# Designing a nanobody against a Bacteroides Apea-like HEPN domain-containing protein

Target sequence: MCNTMQWINRKFSANLTAEAYNILADFLLLWNLFEDRLFENNFTIEKAEHYVNDYIGRFNPDVCNRVFKYFKKRYTDIELGTVSYPLLFEKLNFRANDRKGFVQNMLATESPSLGNKILASIIIIFRYRNNLFHGLKDVTQINDQQSNFVTANKMLRMFIETNIP

Starting nanobody, numbered sequentially along its chain: EVQLVESGGGTVQPGGSLRLSCEVSGTYLVILESGWDRQAPGKQRELVATIREGGRTKYADSVKGRFAISRDKDKNTVYLEMNNLKPEDTAVYYCDVEWADYVTDEWGTSWGQGTQVTVSS

Structure prediction before any mutation:
């Protein structure tokens, strides 16, 4: 039986690296654990907001601040004090009820609360999961997304750890 | 362990060019952002250029149009091409990287030891 990465590379003339493949595989497993253990396999942004509020003291602020800083740098441009949103932000493909305006506001805010940083970050990660599963992200091009998914994985591990005694 | 090896500095006349290199080594690394800072004698360290995954770059105003940052993912090497060099570009140039290890889940920032660039007649 062929390795799945090798099979994809052959069938689609792709060049997935072991690094990108492993990082993506971790993301899929971590999202499954995260959703199962924290949200009974039914993630919603409202449930995540309540969870963050209830368990804020269990989150490591250094990790959460670093993850939020990554997304702020990726999804905003700050020139001469002016904040704008590059086309990368539109590729998140927010749906009507995904709180796009909240995420934009938090990314533009100089010092959001820790809870708002966490919530904005997990909403972005939720968009990564949905874009991946709904075919809006080309898996043969995932080599250029390693930093996105390694960052997402760091945050997902943080969430899971908050729910371990 | 993450190690940075800088090279390419030296002395050049005004109007000249240099190419700095920063080779990043370590196992299981993803480079989130990399760049160059510089520090002239008696001055504070200042950002020169950064590059992120996907090729997005930023430059200090003082070097825009003259310097170009790039990255070779296969070699984990960051380059700074410096053109039309001026005496005020004289400084120690430091490579910096923000990295993640996707196996250990460790995240960090590392800086090189610096390489001297001198622009003089």
């Amino acid at each position: 039986m062929c390795n799945t990465m090798q099979w994809i590379n052959r069938k689609f003339s792709a060049n997935l690296t072991a690094e990108a493949y492993n990082i993506l595989a971790d993301f899929l497993l971590l999202w499954n654990l995260f959703e199962d253990r924290l949200f009974e396999n039914n993630f919603t942004i409202e449930k995540a907001e309540h969870y963050v509020n209830d368990y804020i003291g269990r989150f490591n602020p250094d990790v959460c601040n670093r993850v939020f800083k990554y997304f702020k740098k990726r999804y905003t441009d700050i020139e001469l004090g002016t904040v704008s949103y590059p086309l990368l932000f539109e590729k998140l493909n927010f749906r009507a009820n995904d709180r796009k305006g909240f995420v934009q506001n938090m990314l533009a805010t100089e010092s959001p609360s820790l809870g708002n940083k966490i919530l904005a970050s997990i909403i972005i990660i939720f968009r990564y999961r949905n874009n991946l599963f709904h075919g809006l992200k080309d898996v043969t091009q995932i080599n250029d997304q390693q930093s996105n998914f390694v960052t997402a994985n760091k945050m997902l591990r943080m969430f899971i750890e908050t729910n371990i005694p | 362990e993450v190690q940075l090896v800088e090279s390419g500095g030296g002395t050049v006349q005004p109007g000249g060019s240099l190419r700095l290199s920063c080779e990043v080594s370590g196992t299981y690394l993803v480079i989130l952002e990399s760049g160059w800072d510089r520090q002239a004698p008696g001055k504070q360290r200042e950002l020169v250029a950064t590059i992120r995954e996907g090729g997005r770059t930023k430059y200090a105003d003082s070097v825009k149009g003259r310097f170009a940052i790039s990255r070779d993912k296969d070699k984990n090497t960051v380059y700074l091409e410096m053109n039309n060099l001026k005496p005020e570009d004289t400084a120690v140039y430091y490579c910096d990287v923000e990295w993640a290890d996707y196996v250990t889940d460790e995240w960090g920032t590392s800086w090189g030891q610096g390489t001297q660039v001198t622009v003089s007649s």

All structures and binding changes here are computer predictions, not measurements.

## Round 1: Y28H and T57A

May I ask whether Y28H with T57A is bad news for predicted binding?

No, neither good nor bad. Binder positions 28 in CDR1 and 57 in CDR2 make no lasting contact with the target before or after, which probably explains the tolerance. Binder W107 loses touch with target V67 at no evident cost. The starting design remains the template, the best design so far, on which each round builds.

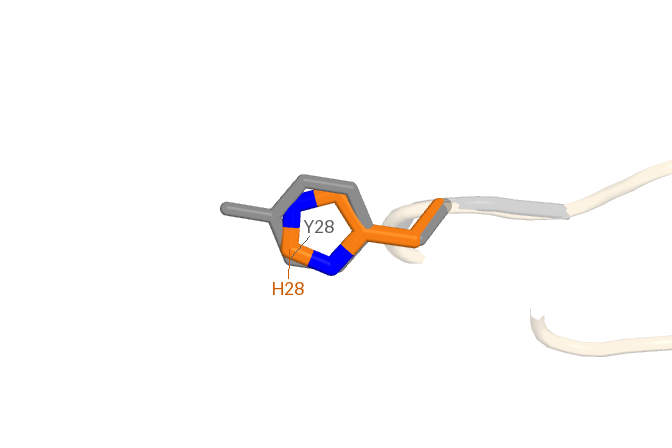
Y28H, with no target residue near enough to draw; close-ups show old side chains in gray, new ones in orange and target residues in blue. Each close-up shows one of several predicted models, with close polar atoms joined by dashes; the discussion ignores those that don't recur across predictions.

## Round 2: E53V, R56Y and D105R

With E53V, R56Y and D105R, is predicted binding tightened or loosened?

Greatly loosened, and the variant cannot be placed reliably. In the template's CDR2, E53 hydrogen-bonds to target S147, while R56 bonds to the backbone of target K73, R74 and T76 and forms a salt bridge with D77. In CDR3, D105 pairs with target K154 and R157, where arginine would face like charges. Any of these changes could be responsible, and none is kept.

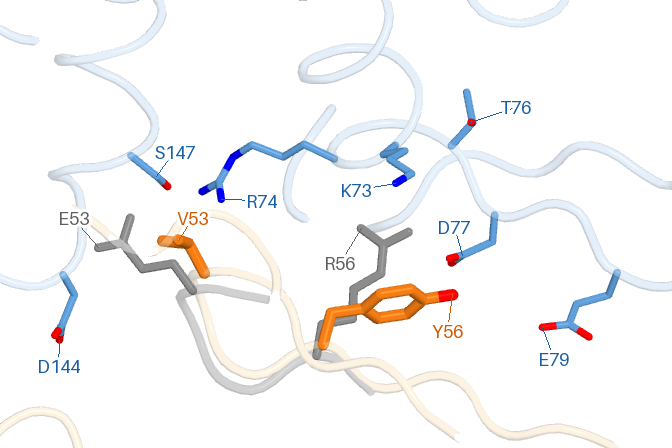
E53V and R56Y laid onto the template's pose, with target K73, R74, T76, D77, D144 and S147.

## Round 3: E98D and Y102D

True or false: E98D with Y102D would boost predicted affinity.

False; it falls sharply, and no dependable binding position emerges. Both swaps are in CDR3. Binder E98 only grazes target K73, whereas Y102 rests against target E19 and I23. Aspartate there would remove the ring and put a negative charge near E19, making it the likelier culprit. The template stands.

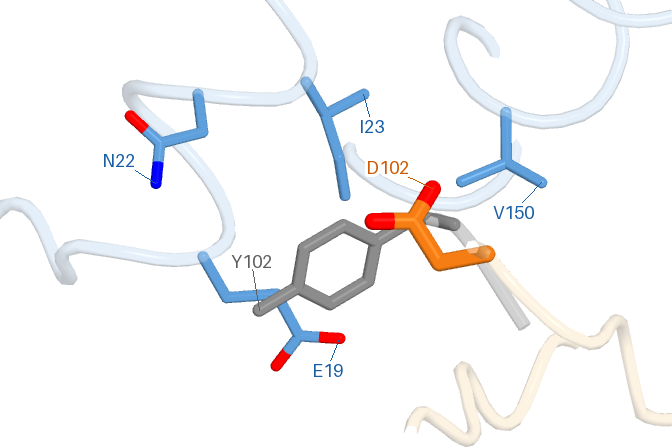
Y102D, with target E19, N22, I23 and V150.

## Round 4: E53N and Y102K

Would ordering E53N with Y102K give me a better binder than I have now?

No, a much worse one is predicted, with its placement uncertain. Asparagine shortens the binder side chain that reached target D144 and S147. Lysine at 102 could in principle pair with target E19, but offers I23 no broad, flat surface. The swaps cannot be judged separately, and both are dropped.

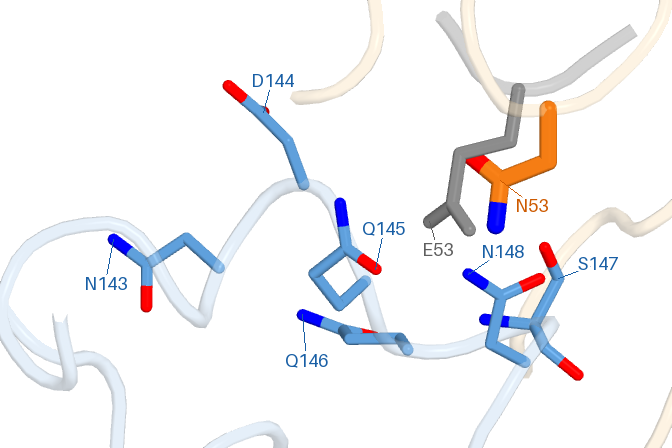
E53N laid onto the template's pose, with target N143 through N148.

## Round 5: L32F and E33N

Where does L32F with E33N belong: stronger predicted binder, weaker, or no change?

Much weaker. In CDR1, F32 keeps leucine's contact with target S147 and reaches Y70, but uncharged N33 loses the salt bridge to target K73. Binder E98 picks up that lysine, while R56 loses its hydrogen bonds to the backbone of target K73 and T76. The polar losses seem to outweigh the added contact, so the template stays.

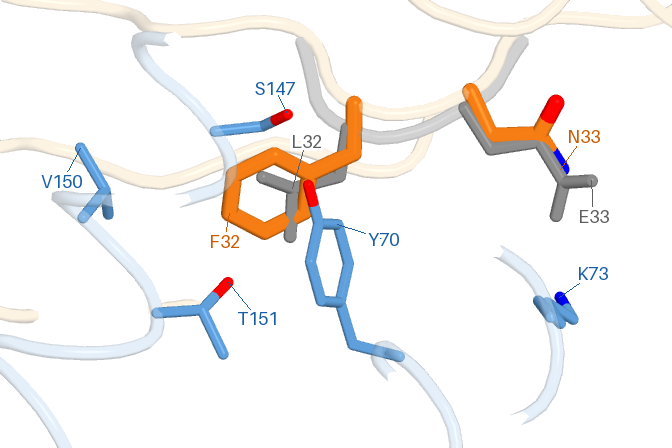
L32F and E33N, with target Y70, K73, S147, V150 and T151.

## Round 6: L32K and Y102E

Is L32K with Y102E bad news for predicted binding?

Yes, very bad, and the modelled complex is too uncertain to read. Lysine brings a charge to where binder L32 lay against target S147, which may be costly if water is shut out. Glutamate replaces the Y102 ring beside target E19, where repulsion is plausible. Neither is carried forward.

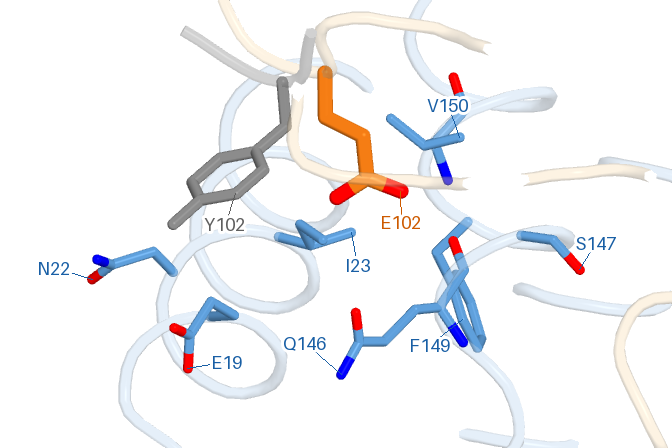
Y102E laid onto the template's pose, with target E19, N22, I23 and V150.

## Round 7: G54D and D105L

Do G54D and D105L tighten or loosen predicted binding?

They tighten it. In CDR2, D54 touches target L88, where glycine had no steady partner. L105 gives up the salt bridges to target K154 and R157 but still lies against both, adds N153 and keeps its backbone hydrogen bond to K154. Lysine and arginine have long hydrocarbon stems, which may suit leucine.

Binder T104 also gains a backbone hydrogen bond to target R157, while E53 loses contact with target D144 and its bond to the S147 backbone. Either swap could account for the gain, and both enter the template.

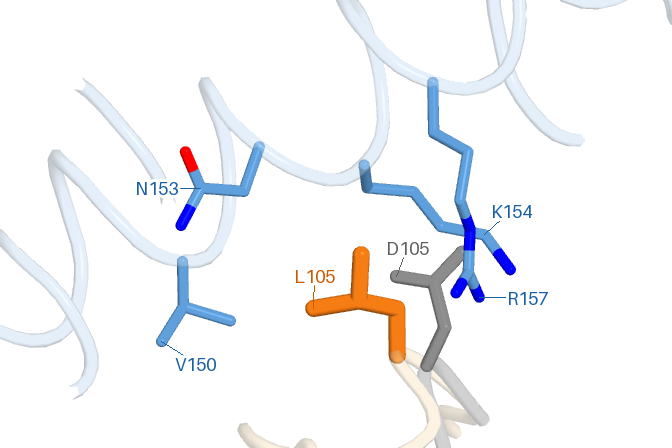
D105L, with target V150, N153, K154 and R157.

## Round 8: L32M and G108A

True or false: L32M with G108A would raise predicted affinity.

False; it stays about level. Binder M32 reaches target Y70 as well as S147, and A108 in CDR3 only brushes target R66, as glycine did. Binder D54 gains a salt bridge to target R74 and E53 regains its bond to the S147 backbone, but R56 loses its bond to target T76. These shifts may cancel out. The template is unchanged.

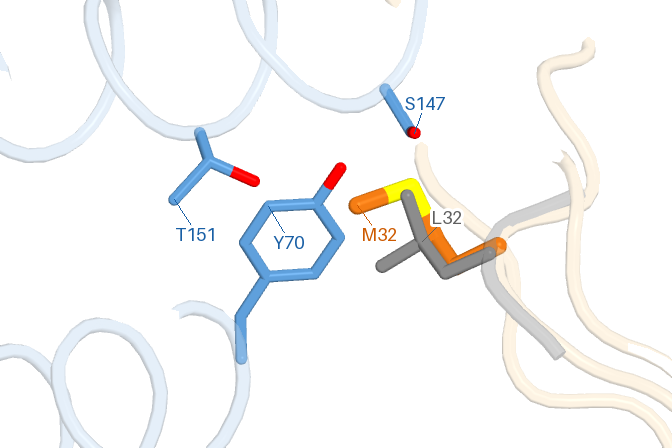
L32M, with target Y70, S147 and T151.

## Round 9: V30I and L105F

Would ordering V30I with L105F get me a better binder?

No, the prediction is for a worse one. In CDR1, I30 keeps valine's contacts with target Q146, S147 and V150 and adds I23. F105 keeps leucine's and adds target L30. However, binder T104 loses its backbone hydrogen bond to target R157, so the extra bulk may nudge CDR3 out of position. Both swaps are set aside.

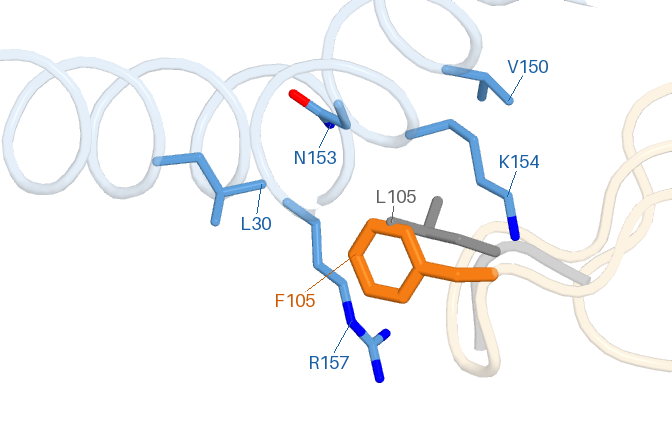
L105F, with target L30, V150, N153, K154 and R157.

## Round 10: E53D, Y102R and W107L

Sort E53D, Y102R and W107L, taken together, into a predicted bin: stronger, weaker or no change.

Weaker. Binder D53 hydrogen-bonds to target S147, and R102 forms a salt bridge with target E19 while still touching I23. In CDR3, the smaller L107 keeps target R66 and K154 but loses V67.

Elsewhere, binder L32, E98 and T109 gain contacts with target Y70, K69 and R66 respectively, while V30 leaves target V150 and R56 loses its bond to T76. The new polar links apparently cannot make up for these losses and two missing aromatic rings. The template holds.

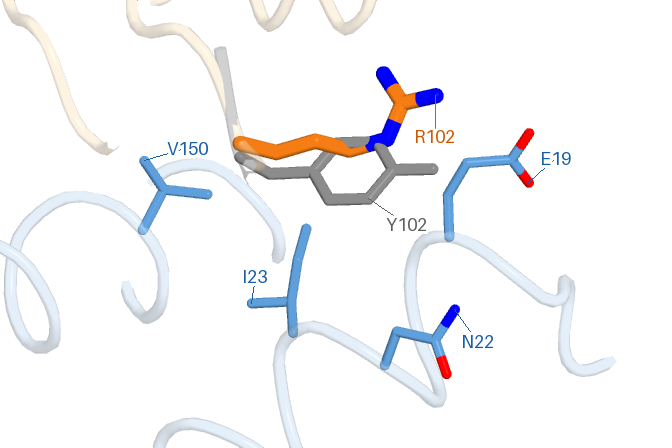
Y102R, with target E19, N22, I23 and V150.

## Round 11: L32M and E53T

Might I ask whether L32M with E53T is bad news for predicted binding?

No, it's good news. Binder M32 again spans target Y70 and S147. T53 hydrogen-bonds to S147, which E53 merely touched in the template, and a short, uncharged hydroxyl side chain is a natural partner for serine. Since L32M brought no gain alongside G108A, threonine may be the main contributor, though it is never tested alone. Both swaps join the template.

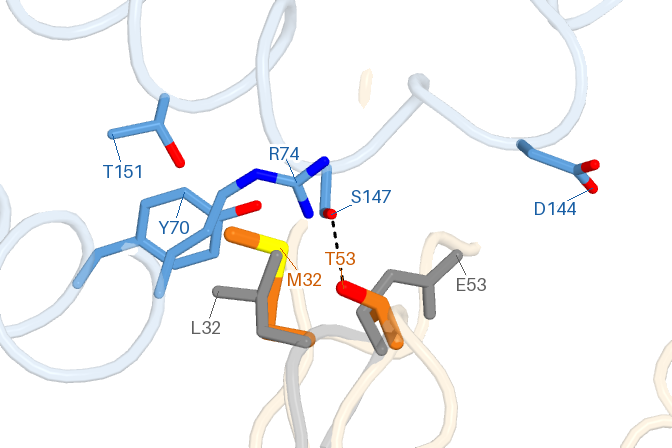
E53T and L32M, with target Y70, R74, D144, S147 and T151.

## Round 12: Y102G and L105N

With Y102G and L105N, does the modelled grip tighten or loosen?

It loosens. Binder G102 has no side chain to lay against target E19 and I23, and only skims I23, D26 and V150. N105 keeps leucine's contacts and adds hydrogen bonds to the backbone of target V150 and K154. Binder E33 and R56 also settle against target K73 and D77. The missing ring plausibly costs more than all this repays, and neither swap is kept.

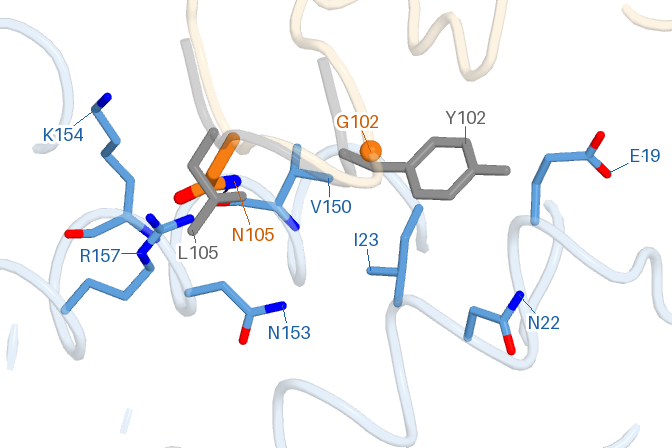
L105N and Y102G, with target E19, I23, V150, N153, K154 and R157.

## Round 13: Y102D and T109V

True or false: Y102D with T109V would boost the computed affinity.

False; it drops steeply, leaving no trustworthy placement. Binder T109 in CDR3 only grazes target R66, so valine has little contact to disrupt. Suspicion falls on losing the Y102 ring from target E19 and I23, since every variant with an acid at 102 has fared this way. The template stays.

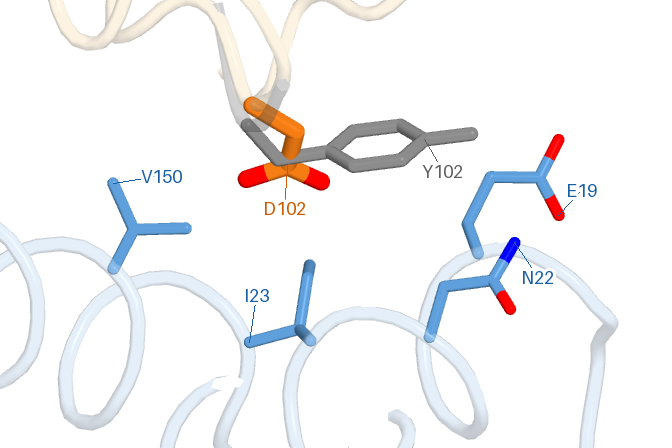
Y102D laid onto the template's pose, with target E19, N22, I23 and V150.

## Round 14: M32L, D54F and L105N

If I ordered M32L, D54F and L105N together, would I have a better binder?

No, a far worse one is expected. Returning to leucine at binder position 32 gives up target Y70. F54 lies against target R74 instead of L88. N105 holds target K154 and R157 but loses N153, and lacks the extra hydrogen bonds of round 12. Each site loses a contact, so blame cannot be assigned. All are discarded.

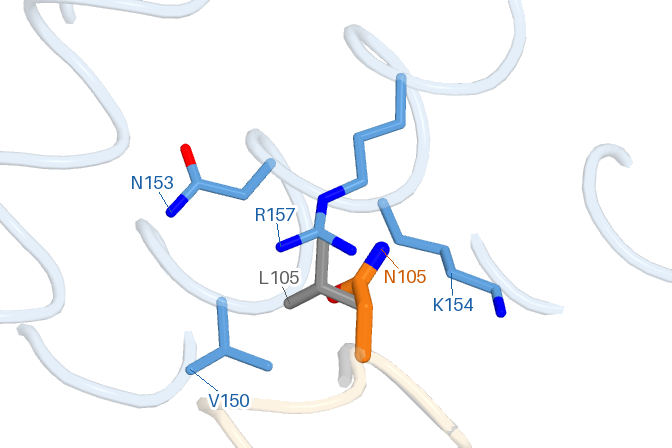
L105N, with target V150, N153, K154 and R157.

## Round 15: V30F and R56M

Which bin fits the prediction for V30F with R56M: stronger, weaker or no change?

Weaker, by a wide margin. Binder F30 still touches target Q146 and S147 but loses V150. Methionine cannot reproduce arginine's hydrogen bonds to the backbone of target K73, R74 and T76, or its salt bridge to D77, and M56 finds no lasting partner. Binder D54 also leaves target L88. Losing this CDR2 anchor is probably the larger blow. The template stands.

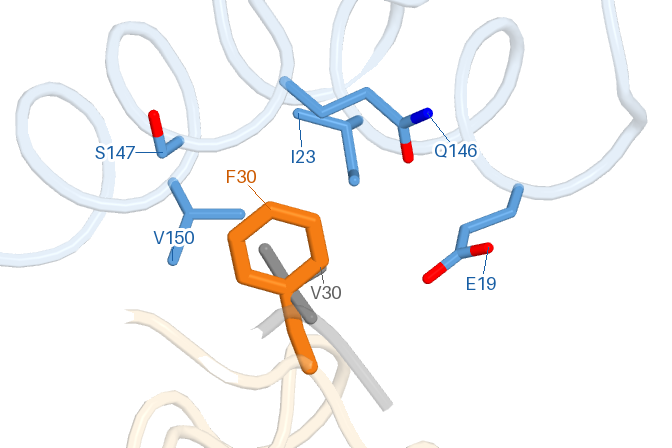
V30F, with target E19, I23, Q146, S147 and V150.

## Round 16: D54P and L105K

Would D54P with L105K be bad news for predicted binding?

Yes, very bad news. Binder K105 forms a salt bridge with target D26, but sits near the like charge of R157 and no longer lies against the N153 and K154 side chains. Binder T104 loses its bond to target R157. P54 still touches target L88, yet its neighbor T53 lets go of S147, perhaps because proline constrains the loop. Neither swap is retained.

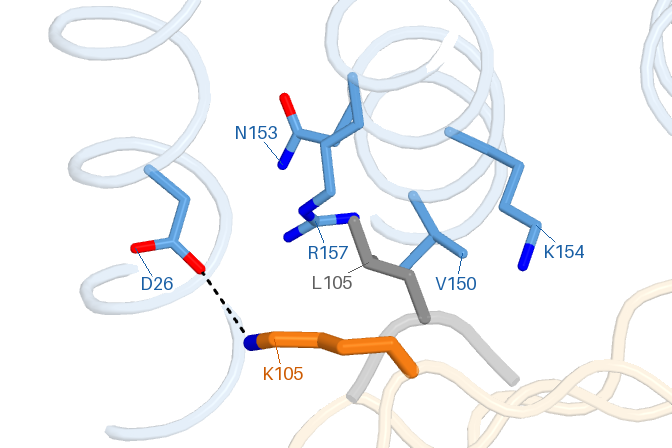
L105K, with target D26, V150, N153, K154 and R157.

## Round 17: T57A, G108A and T109D

With T57A, G108A and T109D, is predicted binding tightened or loosened?

Tightened. Binder A57 stays clear of the target and A108 only brushes target R66, but D109 turns a glancing contact with R66 into a salt bridge. Binder M32, E33 and W107 also gain close contact with target V150, K73 and Y70 respectively. Both alanine swaps appeared earlier in rounds that changed little, so T109D is the likeliest cause, though it is not isolated. All three are kept.

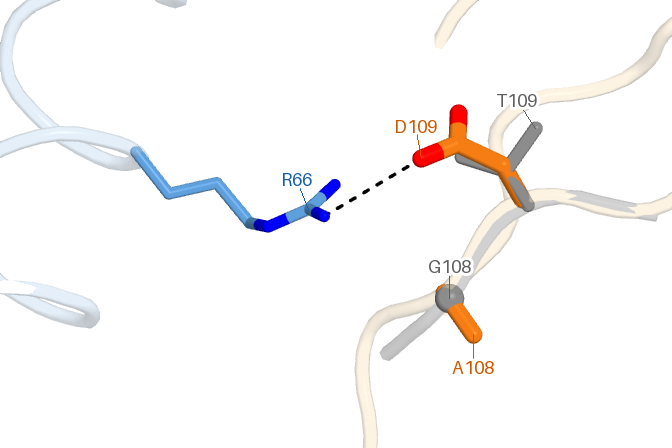
T109D and G108A, with target R66.

## What does this target want from a binder?

The best design carries L32M, E53T, G54D, T57A, D105L, G108A and T109D. It is predicted to bind far better than the start, with a confidently modelled interface.

Its sequence: EVQLVESGGGTVQPGGSLRLSCEVSGTYLVIMESGWDRQAPGKQRELVATIRTDGRAKYADSVKGRFAISRDKDKNTVYLEMNNLKPEDTAVYYCDVEWADYVTLEWADSWGQGTQVTVSS

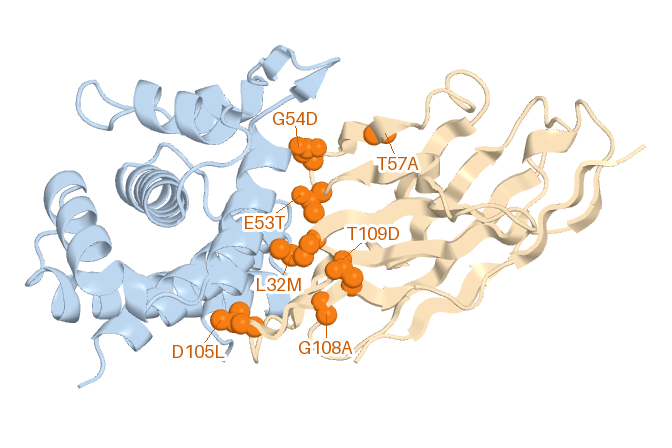
The final complex, with the target in pale blue, the binder in pale orange and side chains that differ from the start as orange spheres.

Since swaps always came in groups, preferences at single positions are inferences. In CDR1, the predictions favor compact V30 against target Q146, S147 and V150, flexible M32 reaching Y70, and acidic E33 facing target K73. In CDR2, they favor T53 bonding to target S147, D54 beside L88, and arginines at 52 and 56 holding the target backbone around K73, with R56 also pairing with D77. The binder's own framework K73, never varied, pairs with target D144.

In CDR3, they favor aromatic Y102 against target E19 and I23, and W107 among R66, V67, Y70, T151 and K154. Leucine at 105 suits the stems of target K154 and R157, with the T104 backbone bonding to R157. Acidic E98 and D109 pair with target R66.

The predictions disfavor replacing R56, Y102 or W107, removing the charge at 33, adding bulk at 30, putting phenylalanine or proline at 54, and placing a large ring or positive charge at 105. A new contact seldom seems to help when it costs an established one.